A helical surface that mixes acidic, basic and nonpolar side chains poses an awkward chemical problem. A binder has to cover the nonpolar parts without stranding the charged ones, and a group that attracts one residue may repel another a turn away. Here that surface belongs to a transposase TnpC homeodomain domain-containing protein from Agrobacterium, and the binder is a nanobody. All structures and binding effects are computed, not measured.

Target sequence: MEQPVSTNKHIDNLNSLREQLVELRRARAEYGVKNDPENAALHIAEVQKQIDALDKAIEDEAALLPAKVTVKKIKL

Starting nanobody: QVQLQESGGGLVQAGGSLRLSCAVSGITSKHLVYYWYRQAPGKQRELVAIIIFPNLVLYADSAKGRFTISRDNTKNTVYLQMDNLKPEDTAVYYCNASYGGRRYWGQGTQVTVSS

The two are predicted to dock like this:
Amino acid sequence: MEQPVSTNKHIDNLNSLREQLVELRRARAEYGVKNDPENAALHIAEVQKQIDALDKAIEDEAALLPAKVTVKKIKL
Amino acid sequence: QVQLQESGGGLVQAGGSLRLSCAVSGITSKHLVYYWYRQAPGKQRELVAIIIFPNLVLYADSAKGRFTISRDNTKNTVYLQMDNLKPEDTAVYYCNASYGGRRYWGQGTQVTVSS
């Protein structure tokens, strides 16, 4: 019986997408060096914008997690 | 453990065709990037083609118009169809998978094109 290490499926999904985009970026770079250098920077910039958006989304999802320690104000 | 096994190489006349296969085991993910490389004697290994799931394909100039990379997701197998072969295509052909920041190589298959 295996237990998942991650406790948040939304963050897991975003990390999986990010991994795919990193693989794409590496493939674009390797190809571009010898086969399409004029467009390599454009293709990499497109992929990098998507990676940056995913990093922001991961931060946002992390900020939505319940805190372990909650400071509450008591109202009367 | 990840294993890649190439097959389909052999001796073929110039102008002929071969289809190479790369069977992948030990990985069940659909998110792999597959590469075909080749290395002729005394030369550096060179990129031939890339397939990125789901269907992005990239070809080196030497392969454009003659070679086709494809993937059968149900068989976890990648193909390289080589048409109009030339003697300069003679090389050992390697498949390579990239996943999770690691690269996995096959042992290669020999393609020999006689004039």

Numbering runs sequentially along each chain and follows no antibody scheme. Every change is made in the nanobody, and each step is compared with the parent sequence, the best design up to that point.

## Step 1: I52L and R103Y

The nanobody's I52, in CDR2, rests against the target's L24 and A27, while R103, in CDR3, forms a salt bridge with the target's E30. Making I52L and R103Y together yields a binder predicted to grip the target less firmly than the parent sequence does.

The variant has no reliable modelled position on the target, so its contacts are unknown. Tyrosine cannot replace arginine's charge, which is a plausible cost, but the different branching of leucine may also matter. Neither change is kept.

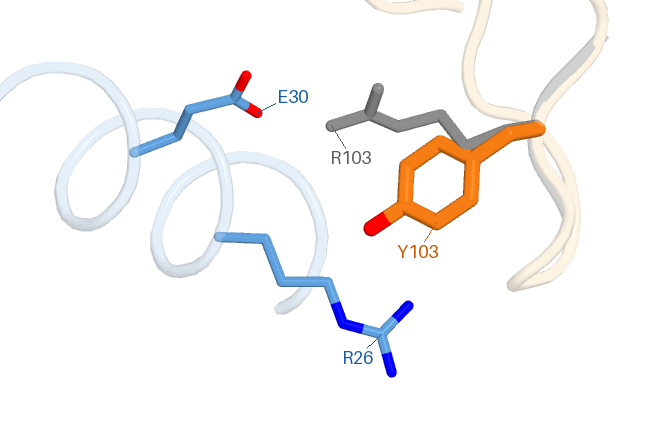
R103Y overlaid on the parent's pose near the target's R26 and E30, with the old side chain in gray, the new one in orange and target residues in blue. Throughout, dashed lines are the polar contacts of just the one model drawn; some don't hold up in repeat predictions, and the text doesn't count them.

## Step 2: Y35H and S98H

Y35 in CDR1 grazes the target's R26, A27 and E30, and S98 in CDR3 hydrogen bonds to the target's E23. Introducing Y35H and S98H is predicted to disfavor binding.

No dependable complex emerges. Histidine can form hydrogen bonds, but its ring may not fit where a small serine hydroxyl does, and at position 35 it shortens the aromatic side chain. The two effects cannot be separated, and the parent sequence stands.

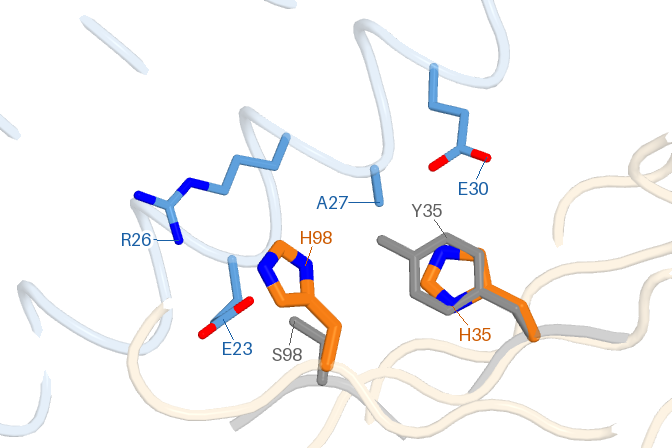
S98H and Y35H superimposed on the parent's pose beside the target's E23, R26, A27 and E30.

## Step 3: Y35K, I52W, L58F and Y59I

Besides Y35 and I52, this step alters two CDR2 residues that meet the target's Y31: L58 by packing and Y59 through a backbone hydrogen bond. For the variant with Y35K, I52W, L58F and Y59I, we'd expect weaker binding than the parent's.

Its placement is too uncertain to read contacts from. Tryptophan and phenylalanine could crowd the helix, and lysine brings a positive charge near the target's R26, but no single change can be blamed. All are dropped.

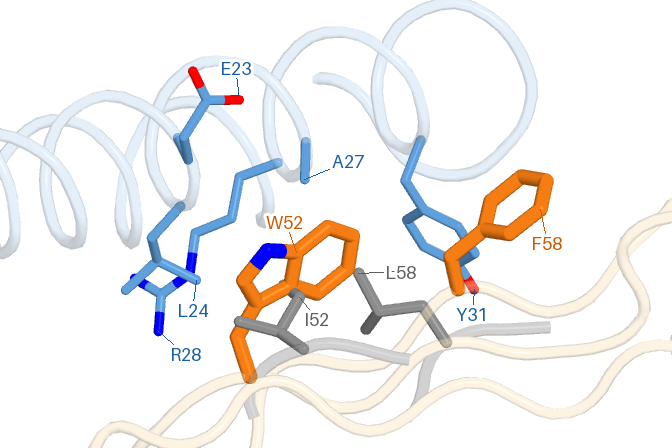
I52W and L58F with the target's E23, L24, A27, R28 and Y31.

## Step 4: Y35G and Y59R

Y35G removes the ring lying lightly against the target's R26, A27 and E30, and Y59R replaces the residue whose backbone bonds to the target's Y31. The variant behaves as a compromised binder in the prediction.

Again the geometry is unresolved. A backbone bond does not in itself require tyrosine, so the cost may lie in lost support from either ring, or in glycine's flexibility. The parent sequence is retained.

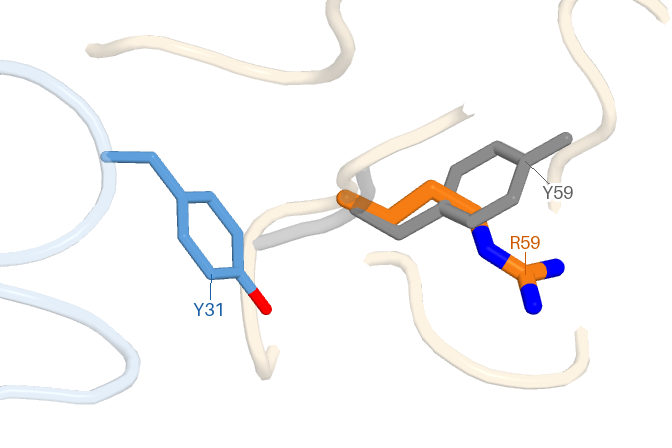
Y59R placed on the parent's pose next to the target's Y31.

## Step 5: I50K and L58F

In CDR2, I50 sits against the target's A27 and L58 against its Y31. Combining I50K with L58F gives a binder expected to hold the target less firmly than the parent does.

The model settles on no convincing arrangement. Alanine's methyl group offers nothing to offset a buried lysine charge, which makes I50K a reasonable suspect, though L58F may contribute. Both are discarded.

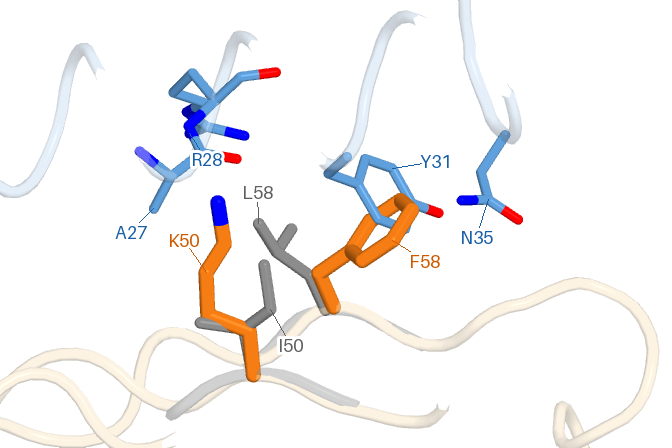
L58F and I50K laid onto the parent's pose with the target's A27, R28, Y31 and N35.

## Step 6: V33Y, Y35K, Y59F and Y99Q

V33 in CDR1 packs against the target's E23, and Y99 in CDR3 only brushes the target's E19 and E23. Y35 and Y59 still lie by the target's E30 and Y31, respectively. Together, V33Y, Y35K, Y59F and Y99Q have an unfavorable predicted effect on binding.

There is no trustworthy structure to explain this. A tyrosine may be too large for position 33, but this is also another weaker variant lacking Y35. The starting design remains the parent sequence.

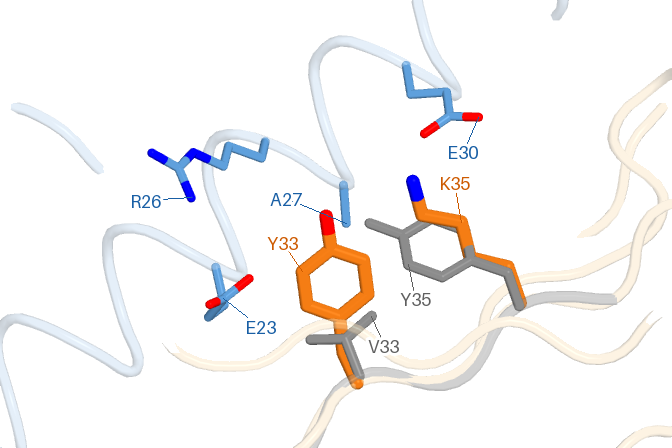
V33Y and Y35K overlaid on the parent's pose near the target's E23, R26, A27 and E30.

## Step 7: K30S, V33A, L58M and G100R

The nanobody's K30 has no steady contact, V33 leans on the target's E23, and L58 on its Y31. G100, in CDR3, makes backbone hydrogen bonds to the target's E19 and E23. With K30S, V33A, L58M and G100R, we'd expect stronger binding than the parent's.

R100 trades the glycine's bonds for a salt bridge with the target's E19, and M58 covers the target's A27 as well as Y31. S30 stays out of contact, and A33 hardly reaches E23. Elsewhere, the nanobody's I52 shifts from A27 toward E23, K64 gains a hydrogen bond to Y31, and G101 loses its backbone bond to E23. The charge pair and the flexible methionine are plausible sources of the gain, though neither is tested alone. This variant becomes the parent sequence.

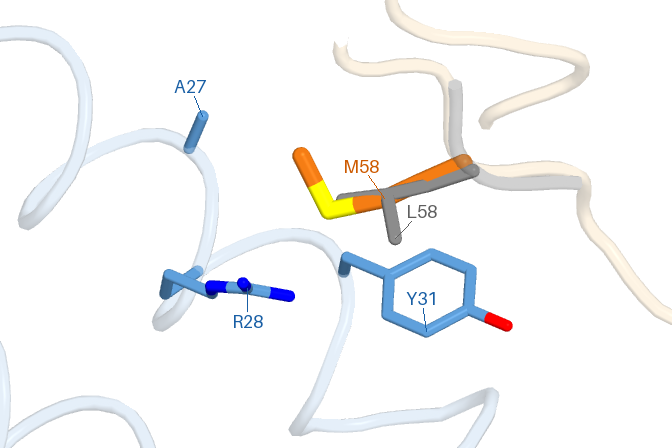
L58M beside the target's A27, R28 and Y31.

## Step 8: I52V and L56I

In CDR2, I52 now contacts the target's E23 and L24, and L56 also touches L24. The variant carrying I52V and L56I is modelled as an improved binder.

Both new residues keep the same partners. The nanobody's R100 gains a backbone hydrogen bond to E23, while K64 loses its bond to Y31. Compact, beta-branched side chains may seat better around L24, but the contacts do not clearly explain the gain. Both changes carry forward.

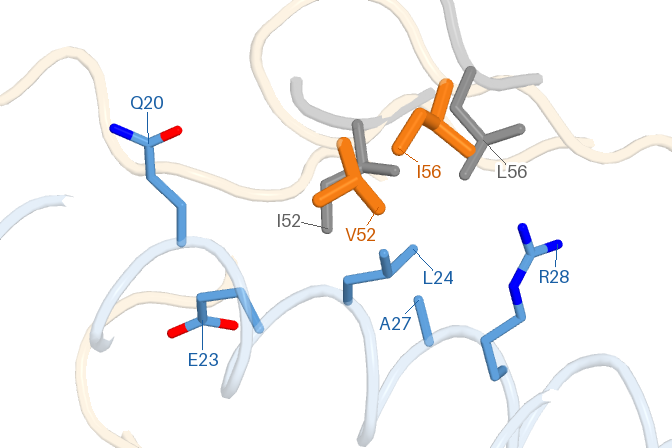
I52V and L56I with the target's Q20, E23, L24, A27 and R28.

## Step 9: S98R

S98R puts a long, positive side chain in place of the serine that hydrogen bonds to the target's E23. The resulting binder is predicted to grip less firmly than the parent.

R98 forms salt bridges with the target's E23 and E30 and lies against E23 and R26. Meanwhile, the nanobody's Y35 loses its packing on A27, V52 its packing on E23, and R100 its backbone bond to E23. Fitting arginine in seems to disturb more than its charge pairs repay, so serine stays.

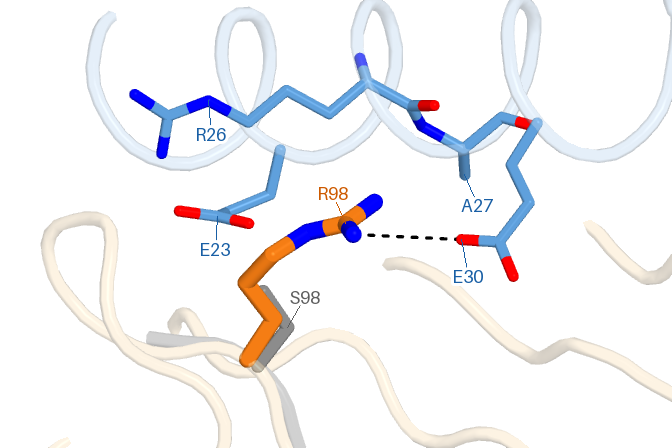
S98R among the target's E23, R26, A27 and E30.

## Step 10: G101L

G101, in CDR3, makes only glancing contact with the target's E23 and R26. Placing G101L in this loop is predicted to favor binding.

L101 packs against the target's E19, V22, E23 and R26 and makes backbone hydrogen bonds to E23 and R26, although the nanobody's R100 gives up its backbone bond to E23. Charged side chains have nonpolar stems, and together with V22 these probably form a patch that leucine can cover and glycine cannot. The gain belongs to this single change, which joins the parent sequence.

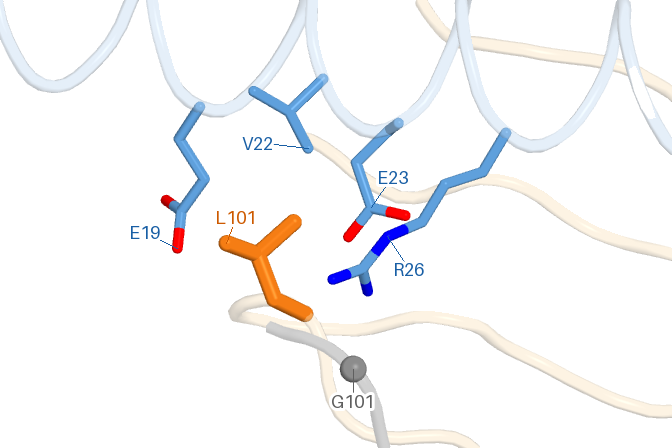
G101L against the target's E19, V22, E23 and R26.

## Step 11: P54E and S98R

P54 in CDR2 has no lasting contact with the target, while S98 bonds to the target's E23. For P54E with S98R, expected binding is far weaker than the parent's.

E54 finds no partner either. R98 touches E23 and pairs with the target's E30, but sits close to the like charge of its R26. The nanobody's F53 picks up the target's L21, yet R100 loses its salt bridge and L101 both its packing and its bond with E23. Repulsion and a disturbed CDR3 are likely causes, though removing proline may add to them. Neither change is adopted.

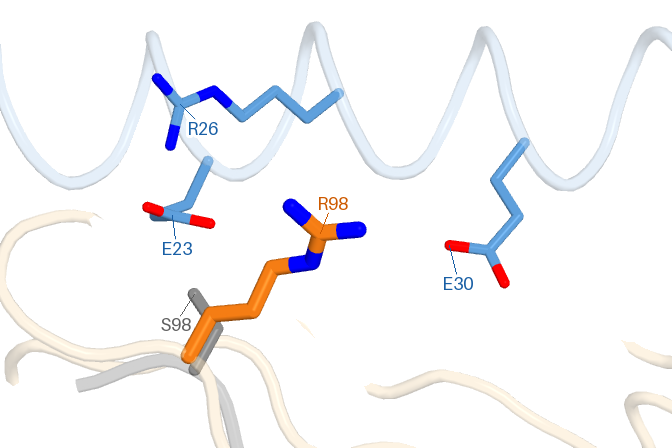
S98R with the target's E23, R26 and E30.

## Step 12: Y59L and S98R

The nanobody's Y59 bonds through its backbone to the target's Y31, and S98 bonds to the target's E23. The variant with Y59L and S98R behaves, computationally, as a severely compromised binder.

L59 preserves the backbone bond. R98 lies near the target's R26 with no compensating salt bridge, and the nanobody's L101 loses its packing on E19 and V22 and its bond to E23. New contacts from the nanobody's H31, Y37 and K64 evidently do not make up for this. The pattern points toward arginine without clearing Y59L, and the parent is unchanged.

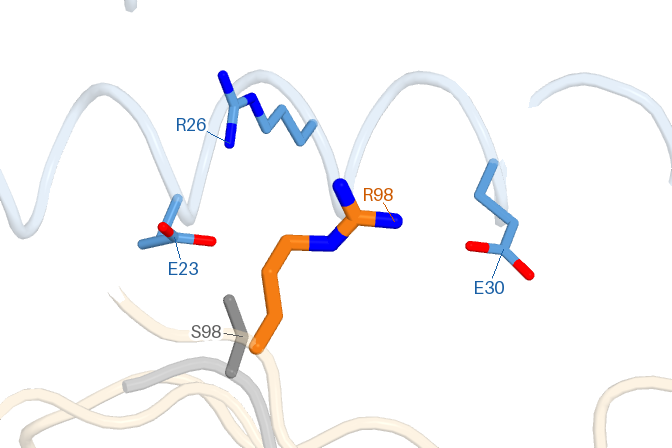
S98R near the target's E23, R26 and E30.

## Step 13: F53M and Y59F

F53 in CDR2 lies against the target's Q20, and Y59 supplies the backbone bond to its Y31. F53M with Y59F yields a binder predicted to grip about as firmly as the parent.

M53 reaches the target's L21 and L24 as well as Q20, and F59 keeps the backbone bond, so the tyrosine hydroxyl appears dispensable. The nanobody's A33 also packs against E23, and K64 bonds to Y31. These extra contacts bring no clear advantage, and the parent sequence is kept.

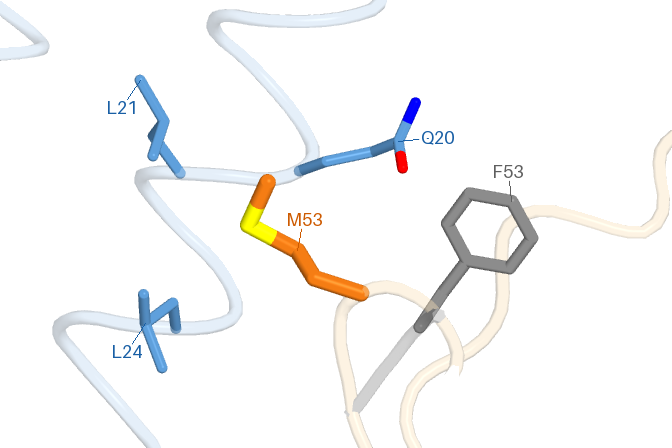
F53M beside the target's Q20, L21 and L24.

## Step 14: L32E, Y35F, L101I and R103M

In CDR1, L32 skims the target's Q20 and Y35 packs against its A27 and E30. In CDR3, L101 covers the patch around the target's V22 and R103 pairs with its E30. Making L32E, Y35F, L101I and R103M is predicted to disfavor binding strongly.

No credible bound structure results. Losing the positive partner for E30 while adding an acid near an already acidic stretch could be costly, as could reshaping residue 101 or removing the hydroxyl of Y35. None is isolated, and none is kept.

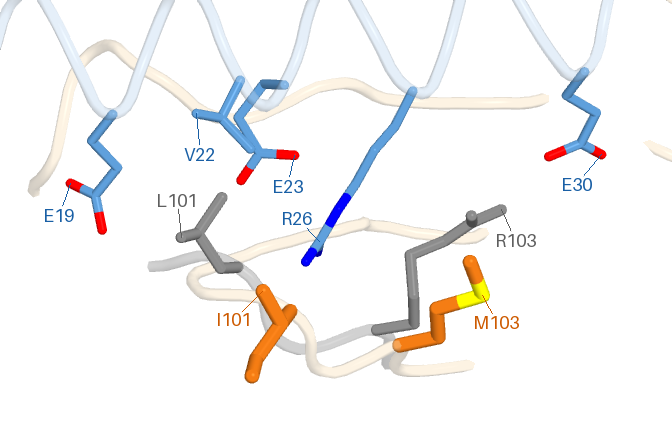
L101I and R103M superimposed on the parent's pose with the target's E19, V22, E23, R26 and E30.

## Step 15: S98A and L101A

S98A removes the hydroxyl that bonds to the target's E23, and L101A trims the leucine spanning the target's E19, V22, E23 and R26. We'd expect this variant to bind more weakly than the parent.

A98 scarcely meets E23, and A101 scarcely meets E23 or R26, though the nanobody's K64 regains its bond to Y31. Small size alone does not appear to be enough, since alanine supplies neither serine's hydrogen bond nor leucine's coverage. Their shares of the loss are unknown, and both original residues stay.

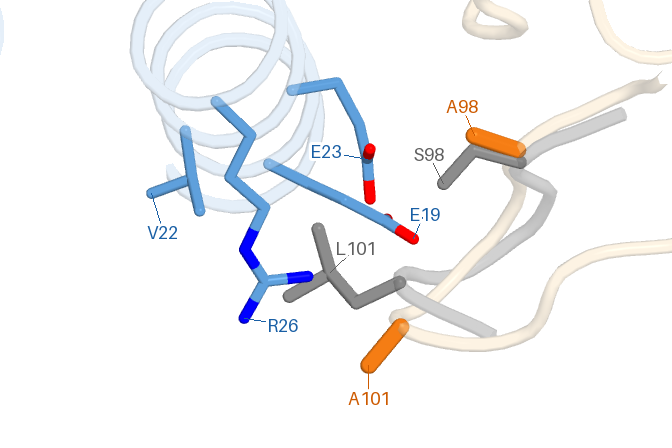
L101A and S98A facing the target's E19, V22, E23 and R26.

## Step 16: L32F and S98N

The nanobody's L32 is only just in contact with the target's Q20, while S98 bonds to the target's E23. The variant with L32F and S98N is modelled as a much poorer binder than the parent.

F32 makes no steady contact, and N98, though polar, fails to reproduce the hydrogen bond. The nanobody's K64 bonds to Y31, but Y35 loses A27, and both R100 and L101 lose E19. Either larger side chain could be shifting the loops, and both are rejected.

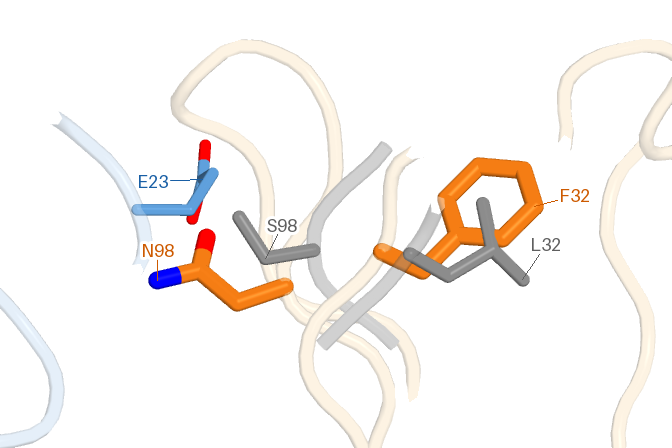
S98N and L32F with the target's E23.

## Step 17: S98R

S98R alone replaces the serine bonded to the target's E23, now in a parent that carries L101. The resulting binder is predicted to grip far less firmly than that parent.

The complex cannot be modelled with confidence. The penalty is larger than in step 9, where residue 101 was glycine, which suggests that arginine and leucine compete for room around the target's E23 and R26. Serine is retained.

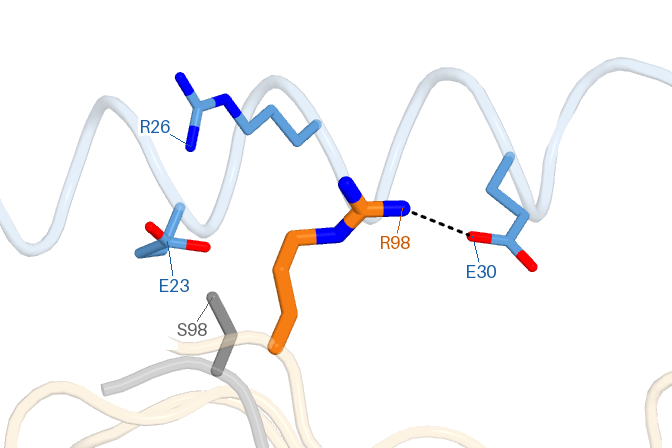
S98R alongside the target's E23, R26 and E30.

## The resulting design

The best design overall is the one from step 10, carrying K30S, V33A, I52V, L56I, L58M, G100R and G101L. Its predicted binding is far better than the starting nanobody's, although the modelled interface is only moderately confident.

Final sequence: QVQLQESGGGLVQAGGSLRLSCAVSGITSSHLAYYWYRQAPGKQRELVAIIVFPNIVMYADSAKGRFTISRDNTKNTVYLQMDNLKPEDTAVYYCNASYRLRRYWGQGTQVTVSS

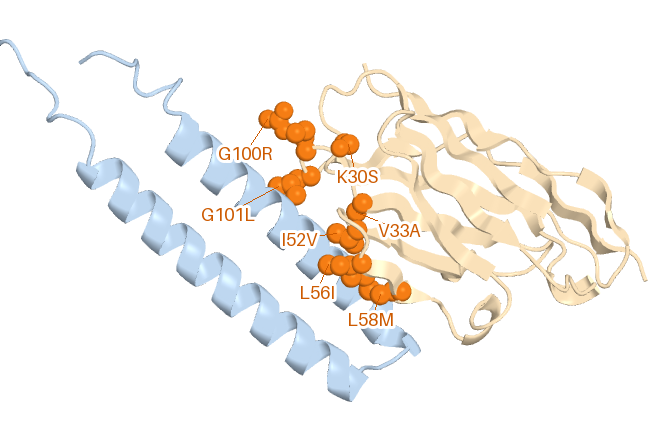
The whole final complex, with the target in pale blue, the nanobody in pale orange and side chains that differ from the start as orange spheres.

## What this target wants

The predictions favor a CDR3 that meets the target's glutamates at specific positions: arginine at 100 for E19, serine at 98 for E23 and arginine at 103 for E30, which also takes a hydrogen bond from the framework's Y37. Leucine at 101 covers the target's V22 and the neighboring charged stems, and is the only gain traced to a single change.

Along the rest of the helix, they favor mostly nonpolar side chains of moderate size. The nanobody's V52 and I56 meet the target's L24, its I50, Y35 and M58 meet A27, and its L47 and M58 meet Y31. The nanobody's H31 and F53 lie against Q20. Position 59 binds Y31 through its backbone, and phenylalanine there appears tolerated, at least alongside methionine at 53.

The clearest thing to avoid is arginine at 98, close to the target's R26, which lowers predicted binding even when it forms salt bridges. Every other variant lacking S98 also fares worse, as do those that replace Y35 or R103, put lysine at 50, or add aromatic bulk at 33, 52 or 58. Those changes always come in combination, so they are weaker warnings.